The hard part of this site is that it is greasy and strongly basic at once. The target is the reverse transcriptase of the dwarf spider *Oedothorax gibbosus*, an enzyme class that copies RNA into DNA. Its binding surface is mostly helical, with leucine, valine, isoleucine and tryptophan side chains set among arginines and lysines, and a short loop runs along one edge. A binder has to cover the nonpolar strip without leaving those positive charges unanswered.

Target: MKRHNGWENYLKSGCEQRGNTVHAEPLFDGPNGALKPDLVVYGRDQIAVIDVQVVNDQFPLKVGHGNKVSKYSVLKDKLKGLRTREPVFTSLTMNWRGAVCGASAEELLGLGLISRRDLKVLSVRCLEFGIEGWRVHRKMTSFSGRVMYDPG

The binder is an 88-residue minibinder built from three helices.

Starting binder: HRRRRRRRRDDSEDEEDDELFLKALENIFEDLIKEAGDNPKLKKEAAKLVNDQFKAIIEQFENFPGPDDDFPEDLKELKKSLMKRIEQ

Backbone model:
């Protein structure tokens, strides 16, 4: 998804600027086939596995966050022992209203991987894409109709 | 311009960033309001979008405040201003 790659790259760059080594879309062998988290962040003391997603505005952010955490938590044993602290599994889960999931924000802020400024940037960018997509769709289709539009 | 409050030494950059973010939000919704014009259905849609989007963002930054953070209050003021423009 094009916008997914933009959010992933934003987070990757921010993590690198904070002194972490970051692997994008590394491939792991999982119990039900290959697993490819969006980012694996190698900090000084801890590894963070992070998936990035923007969900529909009607979808519960907390559920989306939980699904990503559950999906990759099976990698715990593969990453165990590489740093002094246990690996953490989290997500950057957002919607098109510009909100970040509360658990996502708390975890990423607590890990020092994003700042409040990053939350503002992410919120505005998500909102811009959501509103701009809706505005363009309305101009290009019948006044009363909704046509399928994939913002990314 | 925002009035200064007691903050850490690097807070002036945060205030400048806040102004940029508020302006970006204002510009987005000003375009939406302009497109709605006098059409009652479109004005109603614009009002719903402003209400829903600002509610989500205000709540987010109320849950993750910075020191002496005025950003949630600035968002509330911008929301009020945009709602007034829609109703005109």

All structures here are modelled, and every gain, loss or tie below is a computed estimate, not a measurement.

In the starting model, helix 1 of the binder lays Phe21, Leu25, Ile28, Phe29 and Leu32 along the target's nonpolar strip, from Val124 to Trp134. Binder Asp17, Asp18 and Glu35 pair with target arginines and lysines. Helix 2 contributes Leu49, Gln53, Gln60 and Phe61, and the loop after it adds Phe64 and Asp69. Each variant below is compared with the parent sequence, meaning the best design so far.

## Variant 1: phenylalanine 61 to tyrosine

In the phenylalanine 61 to tyrosine variant, the interaction with the target is predicted to be greatly weakened. Position 61 is near the end of helix 2, where the parent's phenylalanine packs on target Leu119 and Lys120. Tyrosine keeps that packing and even adds hydrogen bonds to the backbone of both residues, so the contacts alone do not explain the drop. One possible reason is that the added hydroxyl loses more by leaving water than its new bonds return. The parent sequence keeps Phe61.

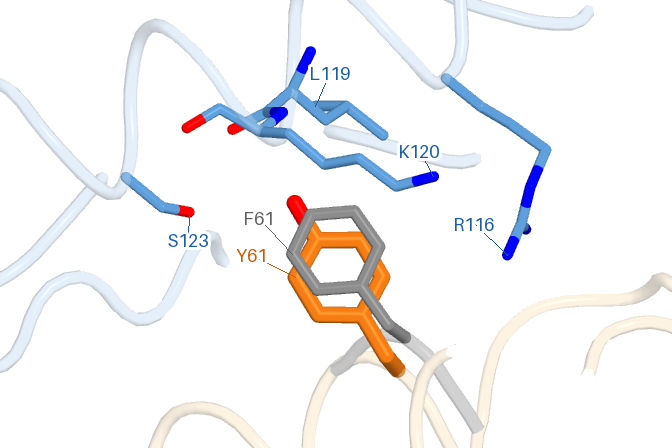
Phenylalanine 61 to tyrosine near target Arg116, Leu119, Lys120 and Ser123, with the old side chain gray, the new one orange and the target's residues blue. These views use one predicted model apiece and draw its polar contacts as dashes; the discussion ignores those that don't recur across predictions.

## Variant 2: leucine 25 to isoleucine

Relative to the parent sequence, leucine 25 to isoleucine makes the binder a better predicted binder of the target. This residue is in the middle of helix 1. Leucine packs on target Val124 only, whereas isoleucine reaches both Val124 and Leu127. The extra nonpolar contact probably helps, though a single contact is thin evidence. Isoleucine 25 is carried forward into the parent sequence.

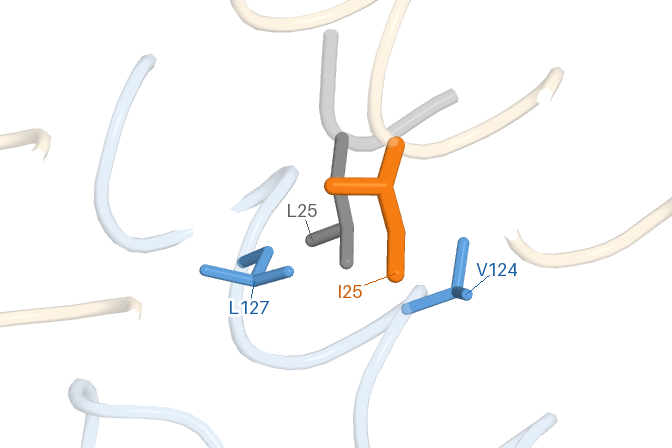
Leucine 25 to isoleucine beside target Val124 and Leu127.

## Variant 3: phenylalanine 21 to tyrosine, with isoleucine 28 to methionine

If we introduce these two substitutions, what we will see is looser binding, by prediction. Both positions are on helix 1. Tyrosine 21 packs on the same target residues as phenylalanine did (Arg117, Lys120 and Val121), and methionine 28 still covers Glu128 and Ile131. Binder Ile57 even picks up a contact with target Ser123. The contact list therefore gives no reason for the loss, and the pairing hides which substitution is responsible. The parent sequence is unchanged.

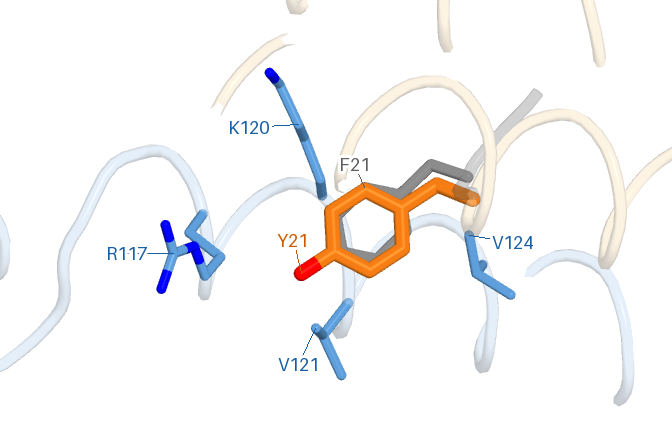
Phenylalanine 21 to tyrosine near target Arg117, Lys120, Val121 and Val124.

## Variant 4: glutamate 35 to alanine, with glutamine 60 to glutamate

In this double variant, the interaction with the target is predicted to be preserved. Glu35, late in helix 1, forms salt bridges with target Arg135 and Arg138, and alanine gives up all of that contact. At position 60 in helix 2, glutamate keeps the hydrogen bonds to Ser123 and to the backbone of Val100 but loses packing on Ala99. The salt bridges may be worth little here because water also serves those charges well, although one substitution could be masking the other. Neither is carried forward.

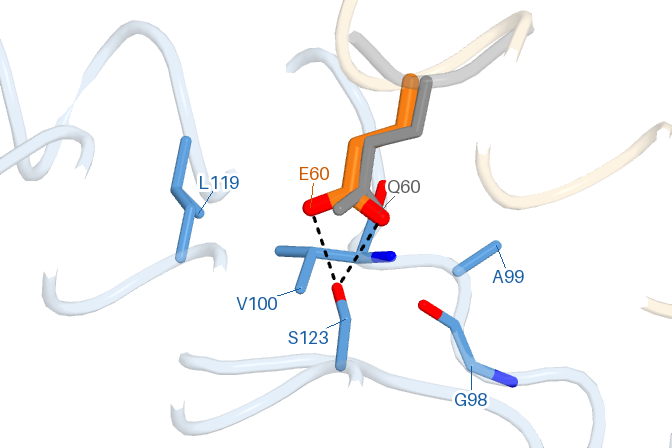
Glutamine 60 to glutamate near target Gly98, Ala99, Val100, Leu119 and Ser123.

## Variant 5: isoleucine 25 to asparagine

Relative to the parent sequence, isoleucine 25 to asparagine makes an equivalent binder of the target, as far as the model can tell. That is surprising for a polar residue facing Val124 and Leu127, and its contact with both is indeed only marginal. Phe21 and Ile28 of the binder also lose some packing. In exchange, binder Asp14 forms salt bridges with target Arg116 and Lys120, and Asp18 forms one with Arg116. These new charge pairs may offset the lost nonpolar contact. Isoleucine stays in the parent sequence.

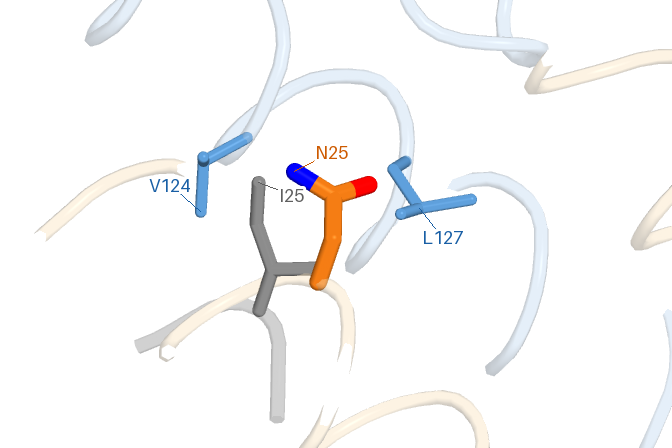
Isoleucine 25 to asparagine beside target Val124 and Leu127.

## Variant 6: glutamate 35 to phenylalanine, with leucine 42 to isoleucine

If we introduce this pair, what we will see is steady predicted binding. Phenylalanine 35 swaps the salt bridges to Arg135 and Arg138 for packing across target Trp134, Arg135, Arg138 and Lys139. At the start of helix 2, isoleucine 42 has only a loose hold on Trp134 and Arg138, while binder Glu45 gains a salt bridge with Arg138. An aromatic ring can sit well against both tryptophan and arginine, which may be why losing the charge costs nothing overall. The parent sequence is unchanged.

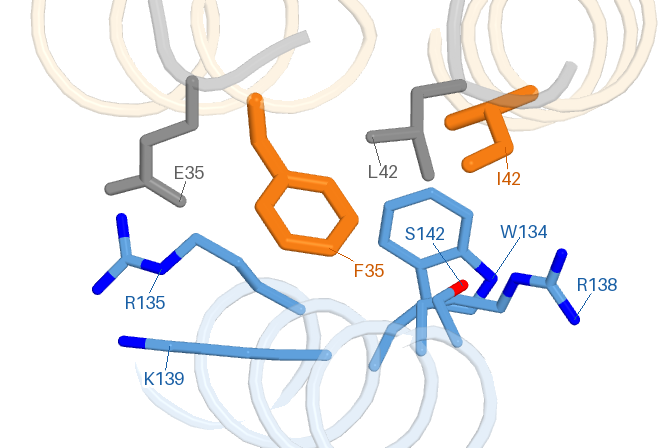
Glutamate 35 to phenylalanine and leucine 42 to isoleucine near target Trp134, Arg135, Arg138, Lys139 and Ser142.

## Variant 7: aspartate 17 to glutamate, with isoleucine 28 to leucine

In this variant, the interaction with the target is predicted to be preserved. Glutamate 17, early in helix 1, keeps both the packing and the salt bridge with target Arg117. Leucine 28 keeps its contacts with Glu128 and Ile131. Both substitutions are conservative, one holding the charge and the other the nonpolar bulk, so a tie is plausible. Small shifts elsewhere include binder Phe64 losing its packing on Gly102. The parent sequence does not change.

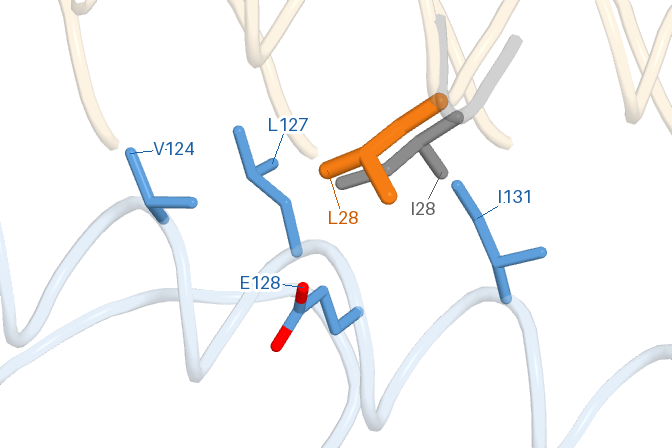
Isoleucine 28 to leucine near target Val124, Leu127, Glu128 and Ile131.

## Variant 8: glycine 66 to proline

Relative to the parent sequence, glycine 66 to proline makes an equivalent binder of the target in the computed ranking. Position 66 is in the loop after helix 2, and the glycine only grazes target Arg116. Proline has no steady contact at all. Nearby, the backbone of binder Phe64 loses its hydrogen bond to Arg116, while Asp69 gains a salt bridge with Lys120. That gain may balance the loss. Glycine 66 stays.

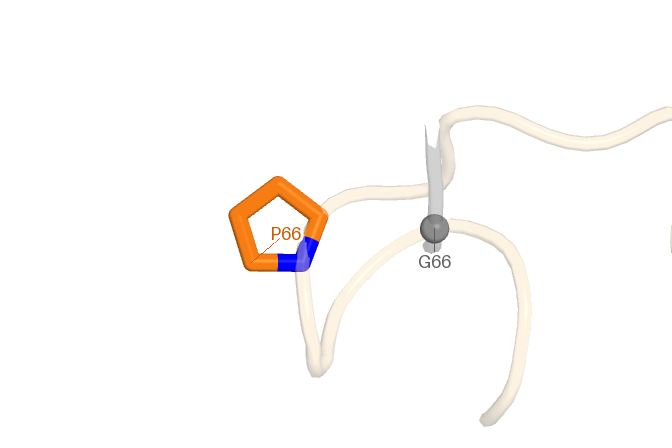
Glycine 66 to proline, with the old binder laid onto the new pose and no target residue close enough to be drawn.

## Variant 9: glutamate 35 to aspartate, with phenylalanine 71 to histidine

If we introduce these two together, what we will see is looser predicted binding. Aspartate 35 keeps the salt bridges with target Arg135 and Arg138 but, being shorter, no longer packs on Arg135. Histidine 71, in helix 3, still packs on Lys120 and adds a hydrogen bond to it. Alanine at 35 was tolerated in an earlier pair, so the shorter acid is not an obvious culprit. Replacing a greasy ring with a polar one at 71 may matter more, but nothing here isolates it. The parent sequence stands.

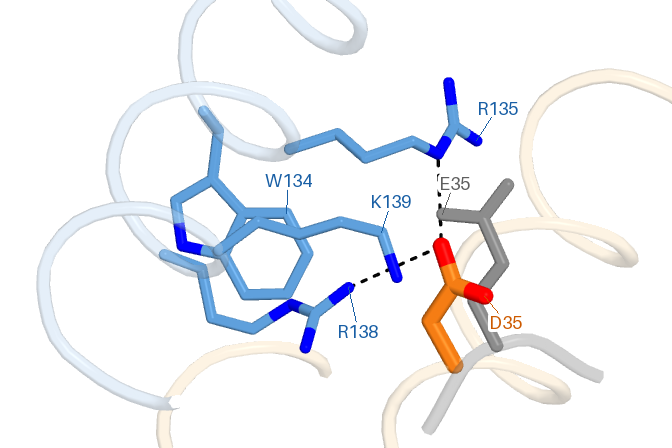
Glutamate 35 to aspartate near target Trp134, Arg135, Arg138 and Lys139.

## Variant 10: leucine 42 to asparagine, with glutamine 53 to tyrosine

In this double variant, the interaction with the target is predicted to be strengthened. In the middle of helix 2, glutamine 53 packs on target Arg97 and Leu127 and hydrogen-bonds to the backbone of Trp96. Tyrosine gives up that bond, keeps the packing, extends it to Gly98, and hydrogen-bonds to Ser123. A side chain that is both aromatic and polar seems to suit this mixed patch. Asparagine 42 makes only slight contact with Arg138, so its share is unclear. Both substitutions enter the parent sequence.

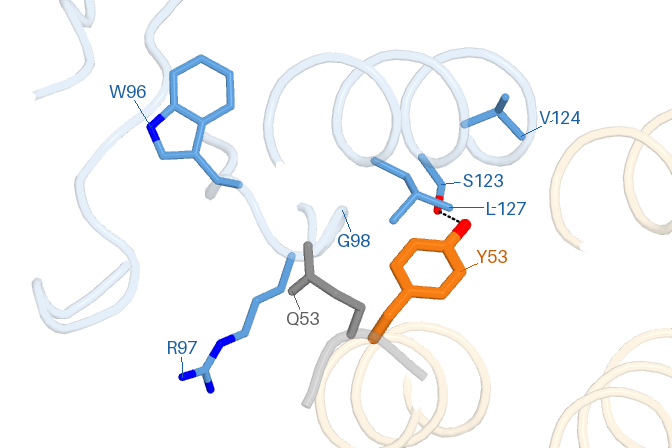
Glutamine 53 to tyrosine near target Trp96, Arg97, Gly98, Ser123, Val124 and Leu127.

## Variant 11: aspartate 52 to asparagine, with phenylalanine 61 to valine

Relative to the parent sequence, this pair makes the binder a far poorer predicted binder of the target. Both residues are on helix 2. Asparagine 52 still packs on target Arg97 but loses the salt bridge with it. Phenylalanine 61 packs on Arg116, Leu119 and Lys120, and valine keeps none of that. Valine is probably too small to fill the space, though the lost charge pair may contribute too. The parent sequence keeps Asp52 and Phe61.

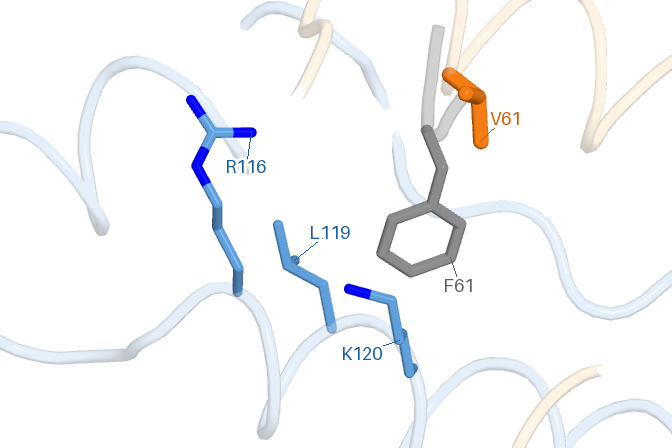
Phenylalanine 61 to valine near target Arg116, Leu119 and Lys120.

## Variant 12: isoleucine 28 to leucine

If we introduce isoleucine 28 to leucine on its own, what we will see is steady binding, according to the model. Both side chains pack on target Leu127 and Glu128. Around them, binder Ile25 regains Leu127 and Glu35 touches Trp134. The two residues have the same size and greasiness, so this patch apparently has little reason to prefer either. Isoleucine remains in the parent sequence.

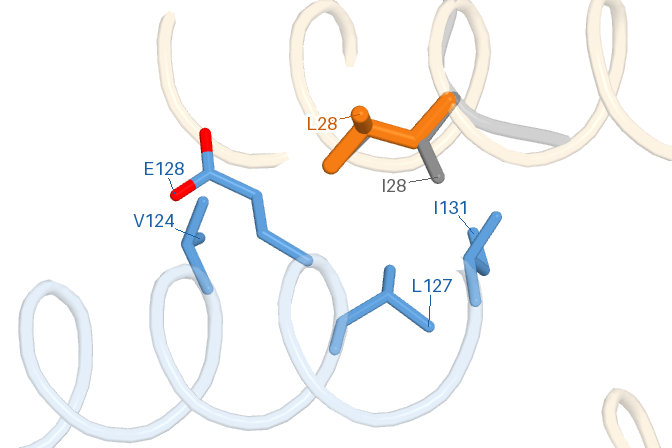
Isoleucine 28 to leucine near target Val124, Leu127, Glu128 and Ile131.

## Variant 13: phenylalanine 29 to tyrosine, with glutamate 45 to leucine

In this variant, the interaction with the target is predicted to be weakened. Tyrosine 29, on helix 1, still packs on target Leu127 and adds Ile131. Leucine 45, on helix 2, still packs on Trp134 but cannot make the hydrogen bond that glutamate made to it. That lost bond is one candidate; an extra hydroxyl in a nonpolar stretch is another. The two changes cannot be separated, and neither is kept.

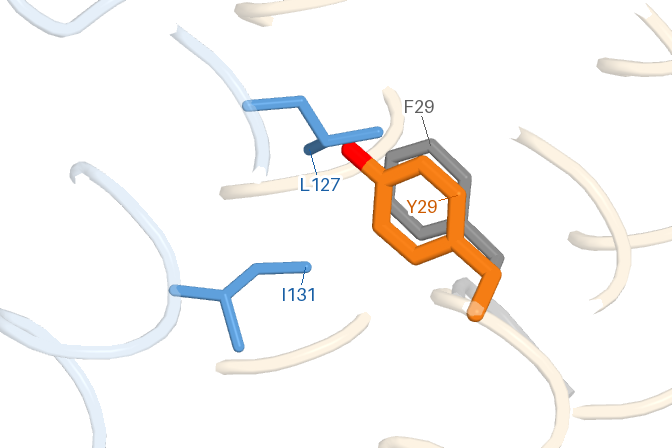
Phenylalanine 29 to tyrosine beside target Leu127 and Ile131.

## Variant 14: phenylalanine 21 to methionine

Relative to the parent sequence, phenylalanine 21 to methionine makes a poorer binder of the target by prediction. Here the substitution stands alone. Methionine still packs on target Lys120 and Val121 but drops Arg117, while binder Asn42 gains a contact with Phe143. Methionine is nonpolar but has no aromatic ring to set against the basic side chains, which may be what is missed. Phenylalanine 21 stays.

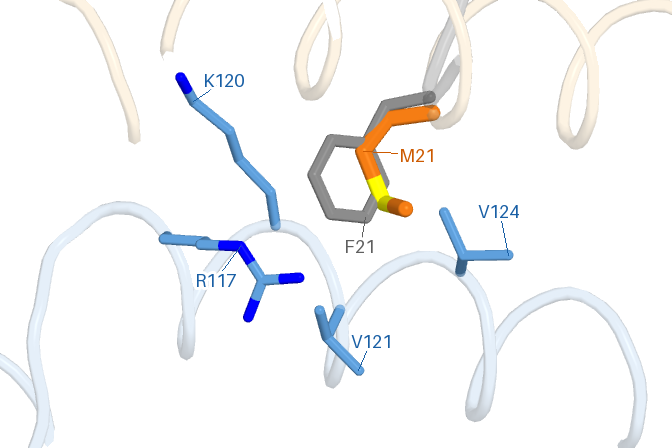
Phenylalanine 21 to methionine near target Arg117, Lys120, Val121 and Val124.

## Variant 15: phenylalanine 29 to asparagine, with phenylalanine 61 to tryptophan

If we introduce this pair, what we will see is looser predicted binding. Asparagine 29 has only a faint contact with target Leu127, where phenylalanine packed firmly. Tryptophan 61 keeps all three of its partners, Arg116, Leu119 and Lys120. Nearby, however, the backbone of binder Phe64 loses its hydrogen bond to Arg116. A polar side chain facing a leucine is a likely part of the problem, but the larger ring at 61 may also disturb its surroundings. The parent sequence is unchanged.

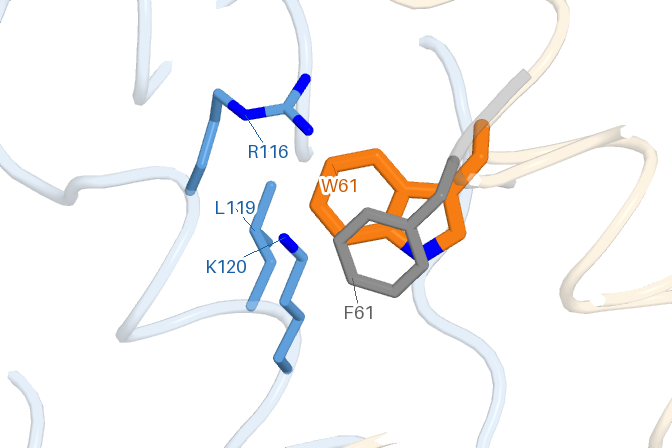
Phenylalanine 61 to tryptophan near target Arg116, Leu119 and Lys120.

## Variant 16: leucine 49 to phenylalanine, with glutamine 60 to isoleucine

In this double variant, the interaction with the target is predicted to be greatly strengthened. Both positions are on helix 2. Leucine 49 packs on target Trp134 alone; phenylalanine reaches Arg97, Leu127, Gly130, Ile131 and Trp134. Glutamine 60 hydrogen-bonds to the backbone of Val100, and isoleucine trades that for packing on Val100, Gly102, Ala105 and Leu119. More nonpolar surface is probably covered at both places, though the share of each is unknown. Binder Asp17 and Asp18 also gain salt bridges with Lys120 and Arg116, while Phe21 lets go of Arg117 and Val121. Both substitutions are carried forward.

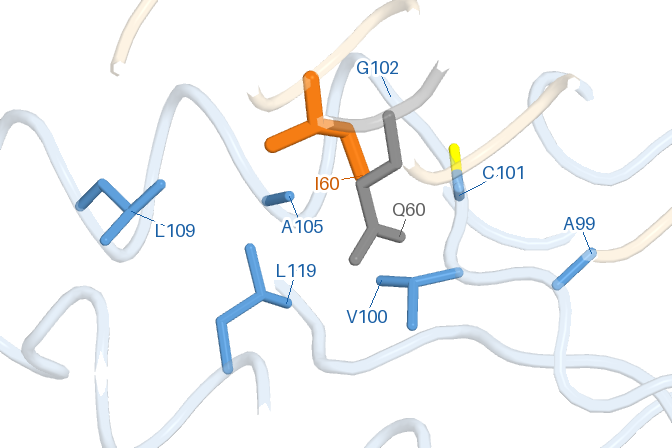
Glutamine 60 to isoleucine near target Ala99, Val100, Cys101, Gly102, Ala105, Leu109 and Leu119.

## The best design and what this target wants

That last parent sequence is the overall best. It is predicted to be far better than the start, with a confidently modelled interface, and it differs by isoleucine 25, asparagine 42, phenylalanine 49, tyrosine 53 and isoleucine 60.

Final binder: HRRRRRRRRDDSEDEEDDELFLKAIENIFEDLIKEAGDNPKNKKEAAKFVNDYFKAIIEIFENFPGPDDDFPEDLKELKKSLMKRIEQ

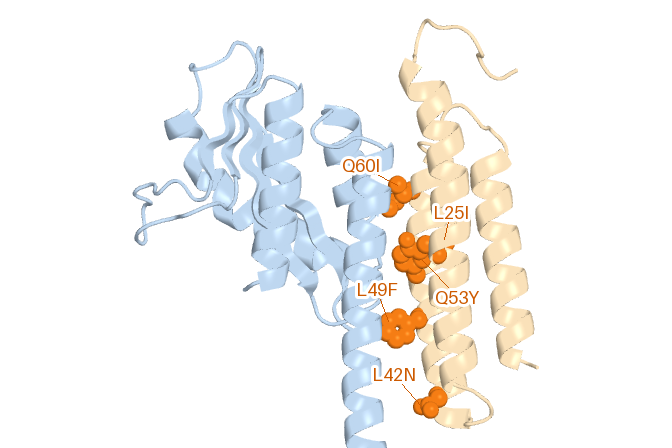
The whole final complex, with the target pale blue, the binder pale orange, and the side chains that differ from the start as orange spheres.

The predictions favor nonpolar side chains wherever the binder meets the target's greasy strip. Position 61 is the strictest: tyrosine, valine and tryptophan all came with losses, although only tyrosine was tried alone, so keep phenylalanine against Leu119 and Lys120. Phenylalanine is also the safest choice at 21, where methionine alone did worse. At 29 it is favored too, but only from paired substitutions. Position 28 accepts isoleucine or leucine equally.

On helix 2, the predictions favor a broad aromatic at 49 and a compact nonpolar residue at 60, a lesson drawn from the two together. Tyrosine at 53 suits the mix of Arg97, Leu127 and Ser123, with the caveat that it arrived alongside asparagine 42.

For the basic rim, keep acids at 17 and 18, near Arg116, Arg117 and Lys120. Aspartate 52 and glutamate 45 are worth keeping as well, on less certain evidence. The acid at 35 looks optional, since alanine and phenylalanine were each tolerated there in pairs. Position 25 is forgiving: isoleucine beats leucine, yet asparagine ties with isoleucine.

What to avoid is trimming the large rings, or adding polar groups to them on the strength of a new hydrogen bond alone. Tyrosine 61 gained two such bonds and was still predicted to bind far less well.